User: The target is holo-[acyl-carrier-protein] synthase from Planctomycetia.

Target sequence: MEIIGMGSEIIECLRIRRMIERHGEFFLLRVYTMDEIEDCQQRRQSTELFAARWAAKEAVYRSIGTPWRRGLAWTDVEIRYSSEGEPHVQLRGMAKELSERRGVQTIRLTTAFCRAYATATSLALGGGAKPSIPPSETD

Starting nanobody, numbered sequentially: QVQLQESGGGLVQPGGSLRLSCAASGSTFKIFIMGWYRQPPGKQREWVATIFKTGITRYADSVKGRFAISRDNAKNTVYLQMNDLKPEDTAVYYCNAFPRGENSWGQGTQVTVSS

A model of the two together, with the target as the first chain:
């Protein structure tokens, strides 16, 4: 498989805590899917897990060709963890369309956090496909 | 710190109803999300229903149409009206609040549905 894109992000967990304190459910519903909210809030380190998912969503967007911008939904990138703690990405909506346009077939993701920071790295991988039409680019 | 106390469980026949209550006390002015979880015998705890401070609700597929969550923000209390109960609804029911304290599951309230 070929690396099509890569992105990373780091965020202070305190920034996420402040957003939750200031905006509450409006922040949470804007950024996270219901499944993500329910998973994080069950856990002892809920703020750190929200921060890790935030970093992961930004890293994923960067890896598929654009940082997050107005008009893109945070909830179009959903981060799920396996029973072993391995993060997996599910794309929907515009995020899915952008990834397909770039020829992305799979996304490999890692997250990490401590009390103060959360970070994520995303690799968008493609290949094995036979593109018969050149990519469309503006420049 | 938020403290939670569940009540209203009991033994009921299939098709019956129960209403669970959960009162939150302590520093409750920042609670945005309240909800119910359950732990069936020998299984992992699972999500049942969630209610936001604004009244938005969400339900697990297994309980949609049978259970109704509500909250009284003035009393910091969440309710779960459980109708058309089935044996698979047998579990210890826990309420939850977010933000919450670390390791803050209460003792829960037992619901047993059996003929």
């Amino acid at each position: 498989m070929e690396i099509i894109g890569m992105g990373s992000e780091i965020i202070e967990c305190l920034r996420i805590r402040r957003m939750i304190e200031r905006h509450g459910e409006f922040f949470l519903l804007r950024v996270y899917t219901m499944d993500e909210i329910e998973d994080c809030q069950q856990r002892r380190q809920s703020t750190e897990l929200f921060a890790a998912r935030w970093a992961a969503k930004e890293a994923v967007y960067r890896s598929i060709g654009t940082p997050w911008r107005r008009g893109l939904a945070w909830t179009d990138v959903e981060i799920r963890y396996s029973s072993e703690g391995e993060p997996h990405v599910q794309l929907r909506g515009m995020a899915k369309e952008l990834s397909e346009r770039r020829g992305v077939q799979t996304i490999r993701l890692t997250t990490a956090f401590c009390r103060a920071y959360a970070t994520a790295t995303s690799l968008a991988l493609g290949g094995g496909a036979k593109p018969s039409i050149p990519p469309s680019e503006t420049d | 710190q938020v403290q939670l106390q569940e009540s209203g469980g009991g033994l009921v026949q299939p098709g019956g109803s129960l209403r669970l209550s959960c009162a939150a006390s302590g520093s409750t002015f920042k609670i945005f999300i309240m909800g119910w979880y359950r732990q069936p015998p020998g299984k992992q705890r699972e999500w049942v229903a969630t209610i936001f401070k604004t009244g938005i609700t969400r339900y697990a597929d297994s309980v949609k149409g049978r259970f109704a969550i509500s909250r009284d923000n003035a009393k910091n209390t969440v309710y779960l009206q459980m109708n058309d109960l089935k044996p698979e609804d047998t579990a210890v029911y826990y309420c939850n609040a977010f933000p919450r304290g670390e390791n803050s599951w209460g003792q829960g309230t037992q619901v047993t549905v059996s003929s």

Model: All structures and binding outcomes here are a model's predictions, and none is measured.

User: In the first trial, the binder changes F to M at position 32, in CDR1, and F to N at position 52, in CDR2. What happens?

Model: The model finds it less likely to bind, so the start remains the incumbent. Neither design has a reliable pose, so contacts cannot say why.

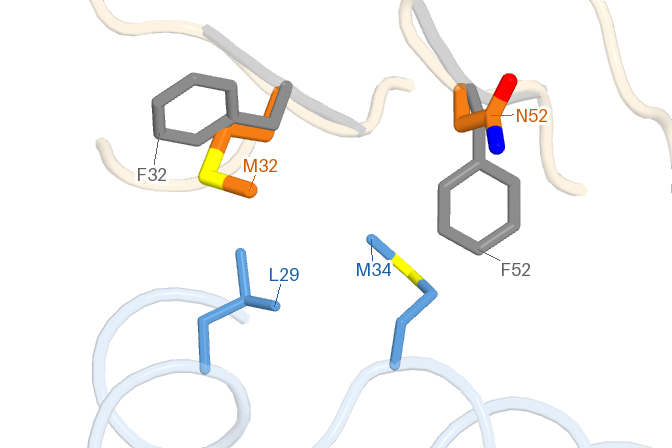
F to M at 32 and F to N at 52 near target L29 and M34, with old side chains gray, new ones orange and target residues blue. Dashes in these pictures mark polar contacts in a single prediction; a bond that most other predictions lack is treated as absent in the text.

User: What about F to Q at position 32 with F to P at position 52?

Model: Again less likely to bind, by the model, and not kept. Both aromatic rings are gone, but the placement is still too uncertain to interpret.

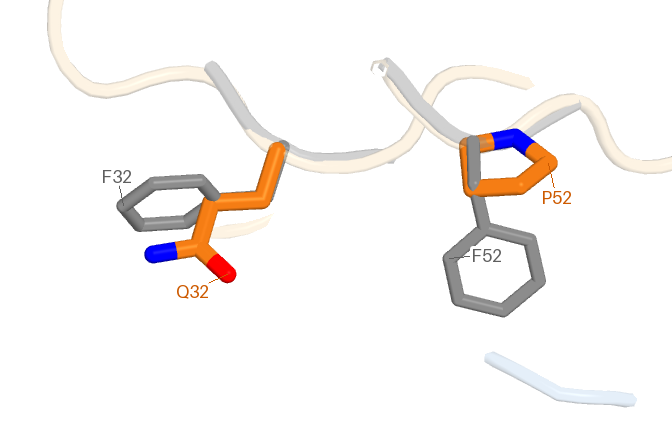
F to Q at 32 and F to P at 52, with no target residue close enough to draw.

User: And T to R at position 50, in CDR2, with F to V at position 52?

Model: Predicted binding is less likely, and the start stays. There is still no dependable pose to explain it.

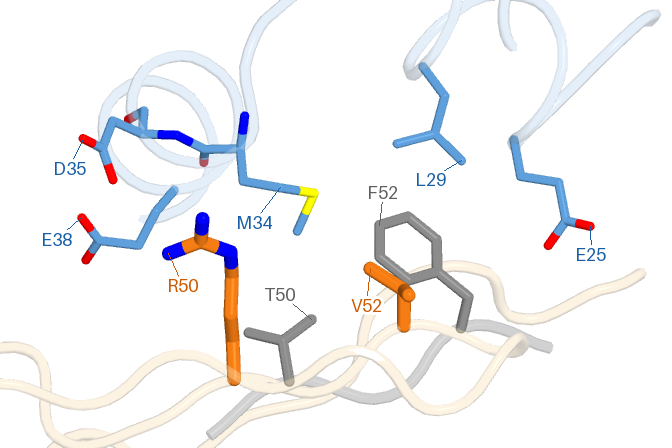
T to R at 50 and F to V at 52, with target E25, L29, M34 and E38.

User: What does R to S at position 100, in CDR3, do?

Model: It makes binding more likely in the model and gives a new incumbent. The binder now settles into a pose, though S100 has no consistent target contact. Shedding arginine's bulk or charge may be what helps.

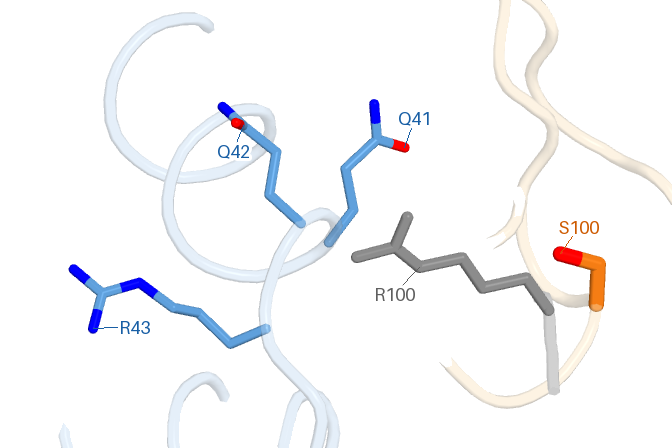
R to S at 100, with target Q41, Q42 and R43.

User: Next is F to L at position 32 with T to S at position 54, in CDR2.

Model: This version is more likely to bind, by the model, and takes over. L32 rests against target G24 as phenylalanine did. S54 keeps threonine's backbone and side-chain hydrogen bonds to target E25 but loses its packing there. These contacts do not explain the gain.

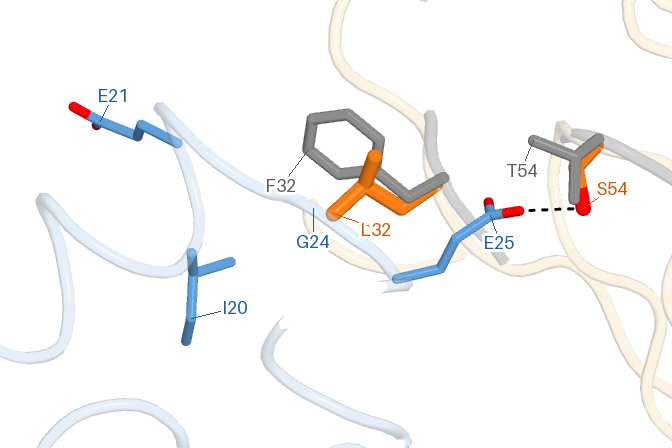
F to L at 32 and T to S at 54, with target G24 and E25.

User: How about L to I at position 32 and I to L at position 33, both in CDR1?

Model: The model rates binding more likely, and both carry forward. I32 adds packing on target E25 to that on G24, while position 33 still lies against target Q41. Isoleucine's branching may fit the surface beside glycine better, though neither change is tested alone.

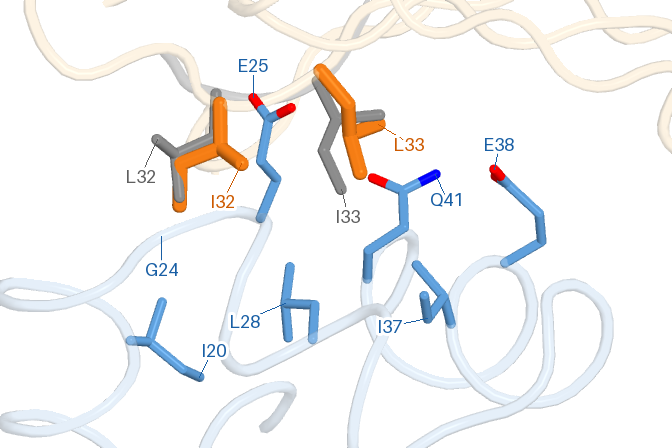
L to I at 32 and I to L at 33, with target G24, E25 and Q41.

User: Then I to R at position 32 with A to Y at position 97, in CDR3?

Model: Binding becomes far less likely in the model, so the incumbent stands. Position 32 leaves target G24 and E25, and position 97 no longer grazes target Q41. The pose shifts, costing the hydrogen bond from binder N96 to target Q41 and the packing of binder F98 and W105 on target F50 and Q42, respectively. Either larger side chain may be hard to accommodate.

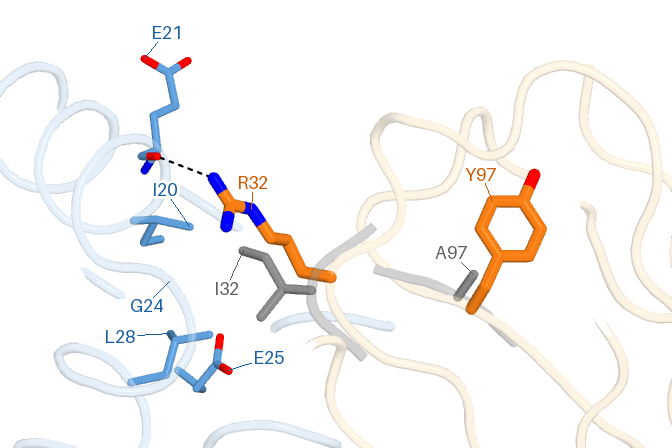
I to R at 32 and A to Y at 97, with target I20, G24 and E25.

User: What of I to V at position 56, in CDR2, with F to V at position 98, in CDR3?

Model: By the model, this pair is far less likely to bind, and it is dropped. No reliable pose remains. I56 only brushes target E25 and L29, whereas F98 packs against target L28, Q41 and F50, so losing the ring is the likelier cause.

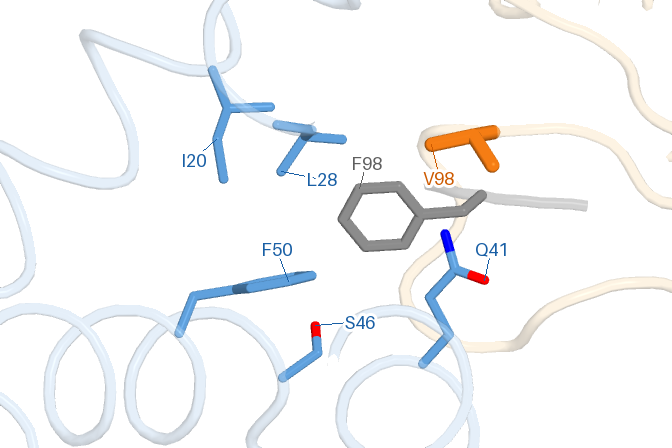
F to V at 98, with target L28, Q41 and F50.

User: And P to Y at position 99 with N to S at position 103, both in CDR3?

Model: The result is more likely to bind, by the model, and becomes the incumbent. Position 99 has no lasting contact either way, but S103 hydrogen-bonds to the backbone and side chain of target Q41, where asparagine held nothing steadily. Binder R45, S100 and the G101 backbone also gain hydrogen bonds, to target Q42, E21 and S46 respectively. The small hydroxyl and a reshaped loop could both contribute.

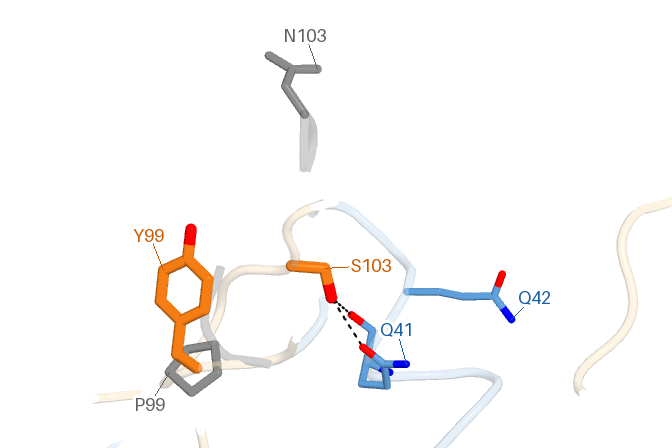
P to Y at 99 and N to S at 103, with target Q41 and Q42.

User: What follows from T to I at position 50 and I to L at position 56?

Model: Binding is predicted to be less likely, so neither stays. T50 packs on target M34 and hydrogen-bonds to target E38; I50, lacking a hydroxyl, merely grazes E38. L56 brushes target L29 but no longer E25. Binder Y37 also loses its hydrogen bond to target E38, and binder W47 its packing on target M34, suggesting this patch is disturbed.

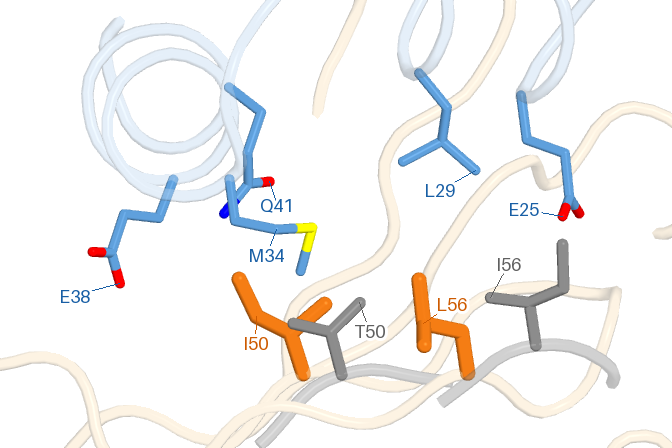
T to I at 50 and I to L at 56, with target L29, M34 and E38.

User: Now T to I at position 57 with R to F at position 58, in CDR2?

Model: These make a new incumbent, more likely to bind in the model. Position 57 has no steady contact before or after. R58 packs on target M34, while F58 covers both M34 and L29, plausibly because a ring suits these nonpolar residues. The gain comes despite lost hydrogen bonds from binder Y37 and T50 to target E38. Binder S100 also trades its bond to target E21 for packing.

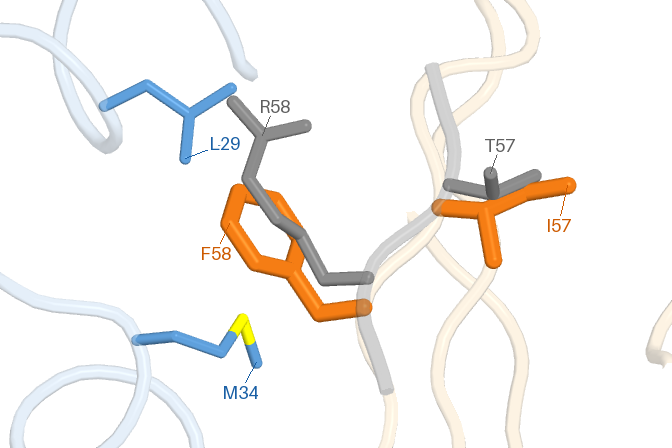
T to I at 57 and R to F at 58, with target L29 and M34.

User: How does I to F at position 32 fare with I to V at position 56?

Model: The model considers it less likely to bind, and the incumbent holds. F32 keeps target G24 but exchanges E25 for I20, and V56 loses isoleucine's light touch on target E25 and L29. A new backbone hydrogen bond from binder G101 to target S46 apparently does not compensate.

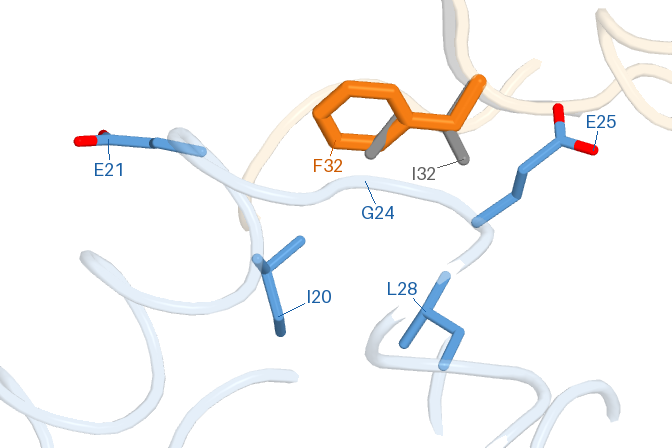
I to F at 32, with target I20, G24 and E25.

User: And F to N at position 52 with K to R at position 53, in CDR2?

Model: Far less likely to bind, according to the model, so both are discarded. The pose becomes unreliable. In the incumbent, F52 lies across target E25, L29, M34 and I37, and the K53 backbone bonds to E25. Arginine could keep that backbone bond, so suspicion falls on small, polar asparagine facing a largely greasy patch.

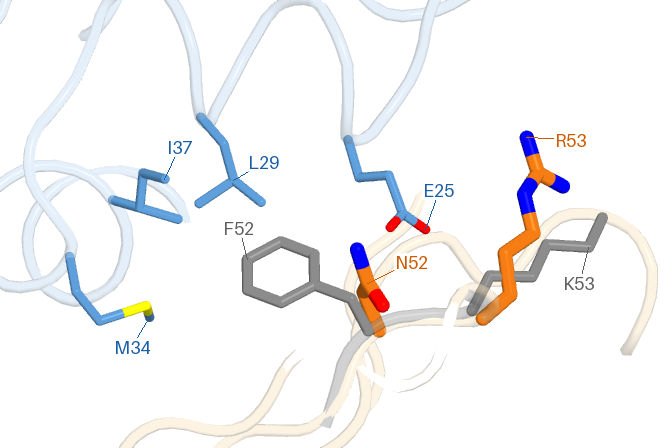
F to N at 52 and K to R at 53, with target E25, L29, M34 and I37.

User: What about F to H at position 98 with S to D at position 100?

Model: Modelled binding is far less likely, and the incumbent remains. H98 keeps target Q41 but loses F50. D100 still packs on target E21, now putting like charges together, which probably repel. Its backbone bonds to target R17, and binder G101 bonds to target S46, but binder R45 and S103 lose hydrogen bonds to target Q42 and Q41, respectively.

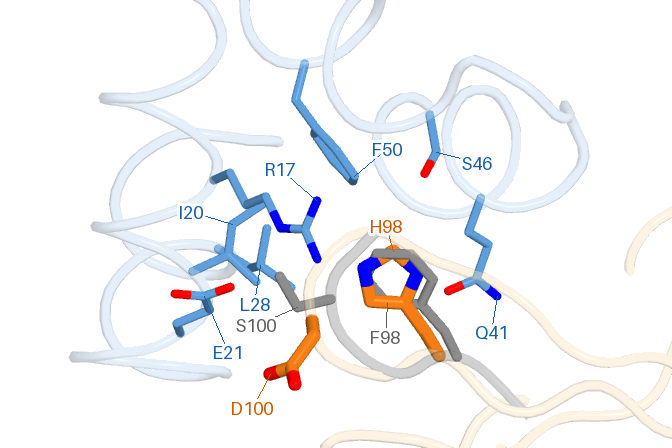
F to H at 98 and S to D at 100, with target R17, E21, Q41 and F50.

User: Next, I to R at position 32 with S to H at position 54?

Model: The model makes this far less likely to bind, and it is set aside. With no trustworthy pose, neither I32's packing on target G24 and E25 nor S54's hydrogen bonds to E25 have a clear replacement. Either bulkier residue might crowd this spot.

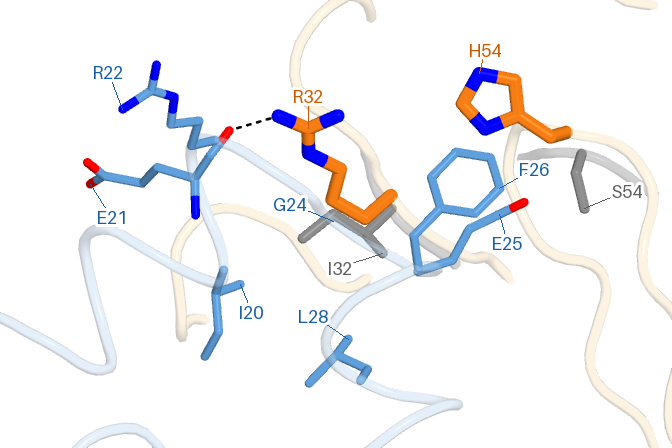
I to R at 32 and S to H at 54, with target G24 and E25.

User: What does F to G at position 98 do alone?

Model: It leaves the binder less likely to bind, by the model, so phenylalanine stays. G98 loses target F50 and scarcely reaches Q41, and binder Y37, N96 and S103 all lose hydrogen bonds to target Q41. Binder Y37 gains packing on target E38, and G101 a backbone bond to target T47. The ring seems to support the polar network around it.

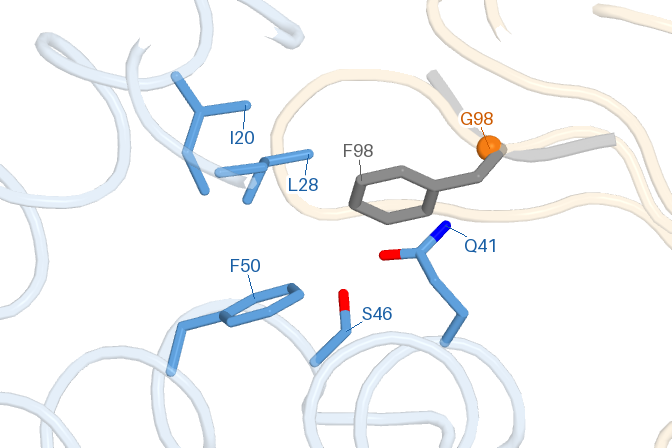
F to G at 98, with target L28, Q41 and F50.

User: And S to G at position 100?

Model: It is about as likely to bind in the model, so the incumbent is retained. Packing on target E21 gives way to a backbone hydrogen bond to target R17, while binder F98 reaches target I20 and binder G101 bonds to target S46. Serine's side chain looks dispensable.

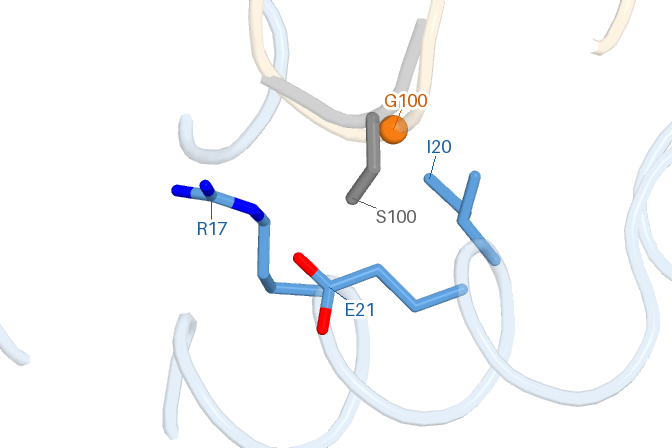
S to G at 100, with target R17, I20 and E21.

User: Which design is best overall?

Model: The incumbent, carrying I32, L33, S54, I57, F58, Y99, S100 and S103. By the model it is far more likely to bind than the start, with a confidently predicted interface.

Final sequence: QVQLQESGGGLVQPGGSLRLSCAASGSTFKIILMGWYRQPPGKQREWVATIFKSGIIFYADSVKGRFAISRDNAKNTVYLQMNDLKPEDTAVYYCNAFYSGESSWGQGTQVTVSS

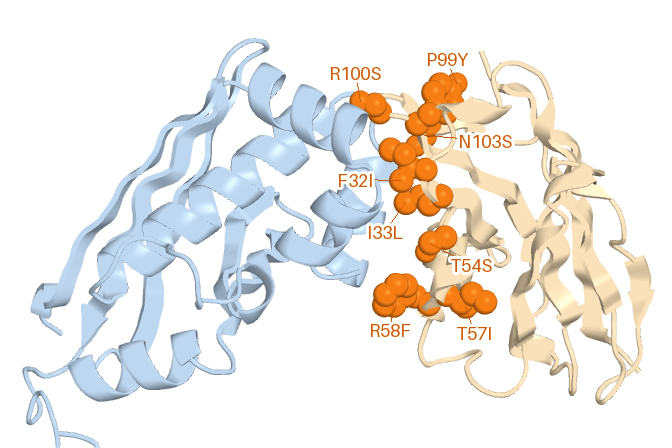
The final complex, with the target pale blue, the binder pale orange and changed side chains as orange spheres.

User: What does this target want from a binder?

Model: The predictions favor nonpolar cover for its helices: binder F52 and F58 over target L29 and M34, binder T50 and W47 also against M34, and binder F98 against target Q41 and F50. Around target G24 and E25, they favor compact, branched I32 and hydrogen bonds from S54 and the K53 backbone. Target Q41 takes hydrogen bonds from binder Y37, N96 and S103, while target Q42 meets binder R45 and W105. Position 100 does best small and uncharged.

They disfavor arginine at 100 and removing the ring at 98. With less certainty, because these changes come in pairs, they also disfavor replacing F52, arginine at 32, isoleucine at 50, bulk at 54 or 97, and an acid beside target E21.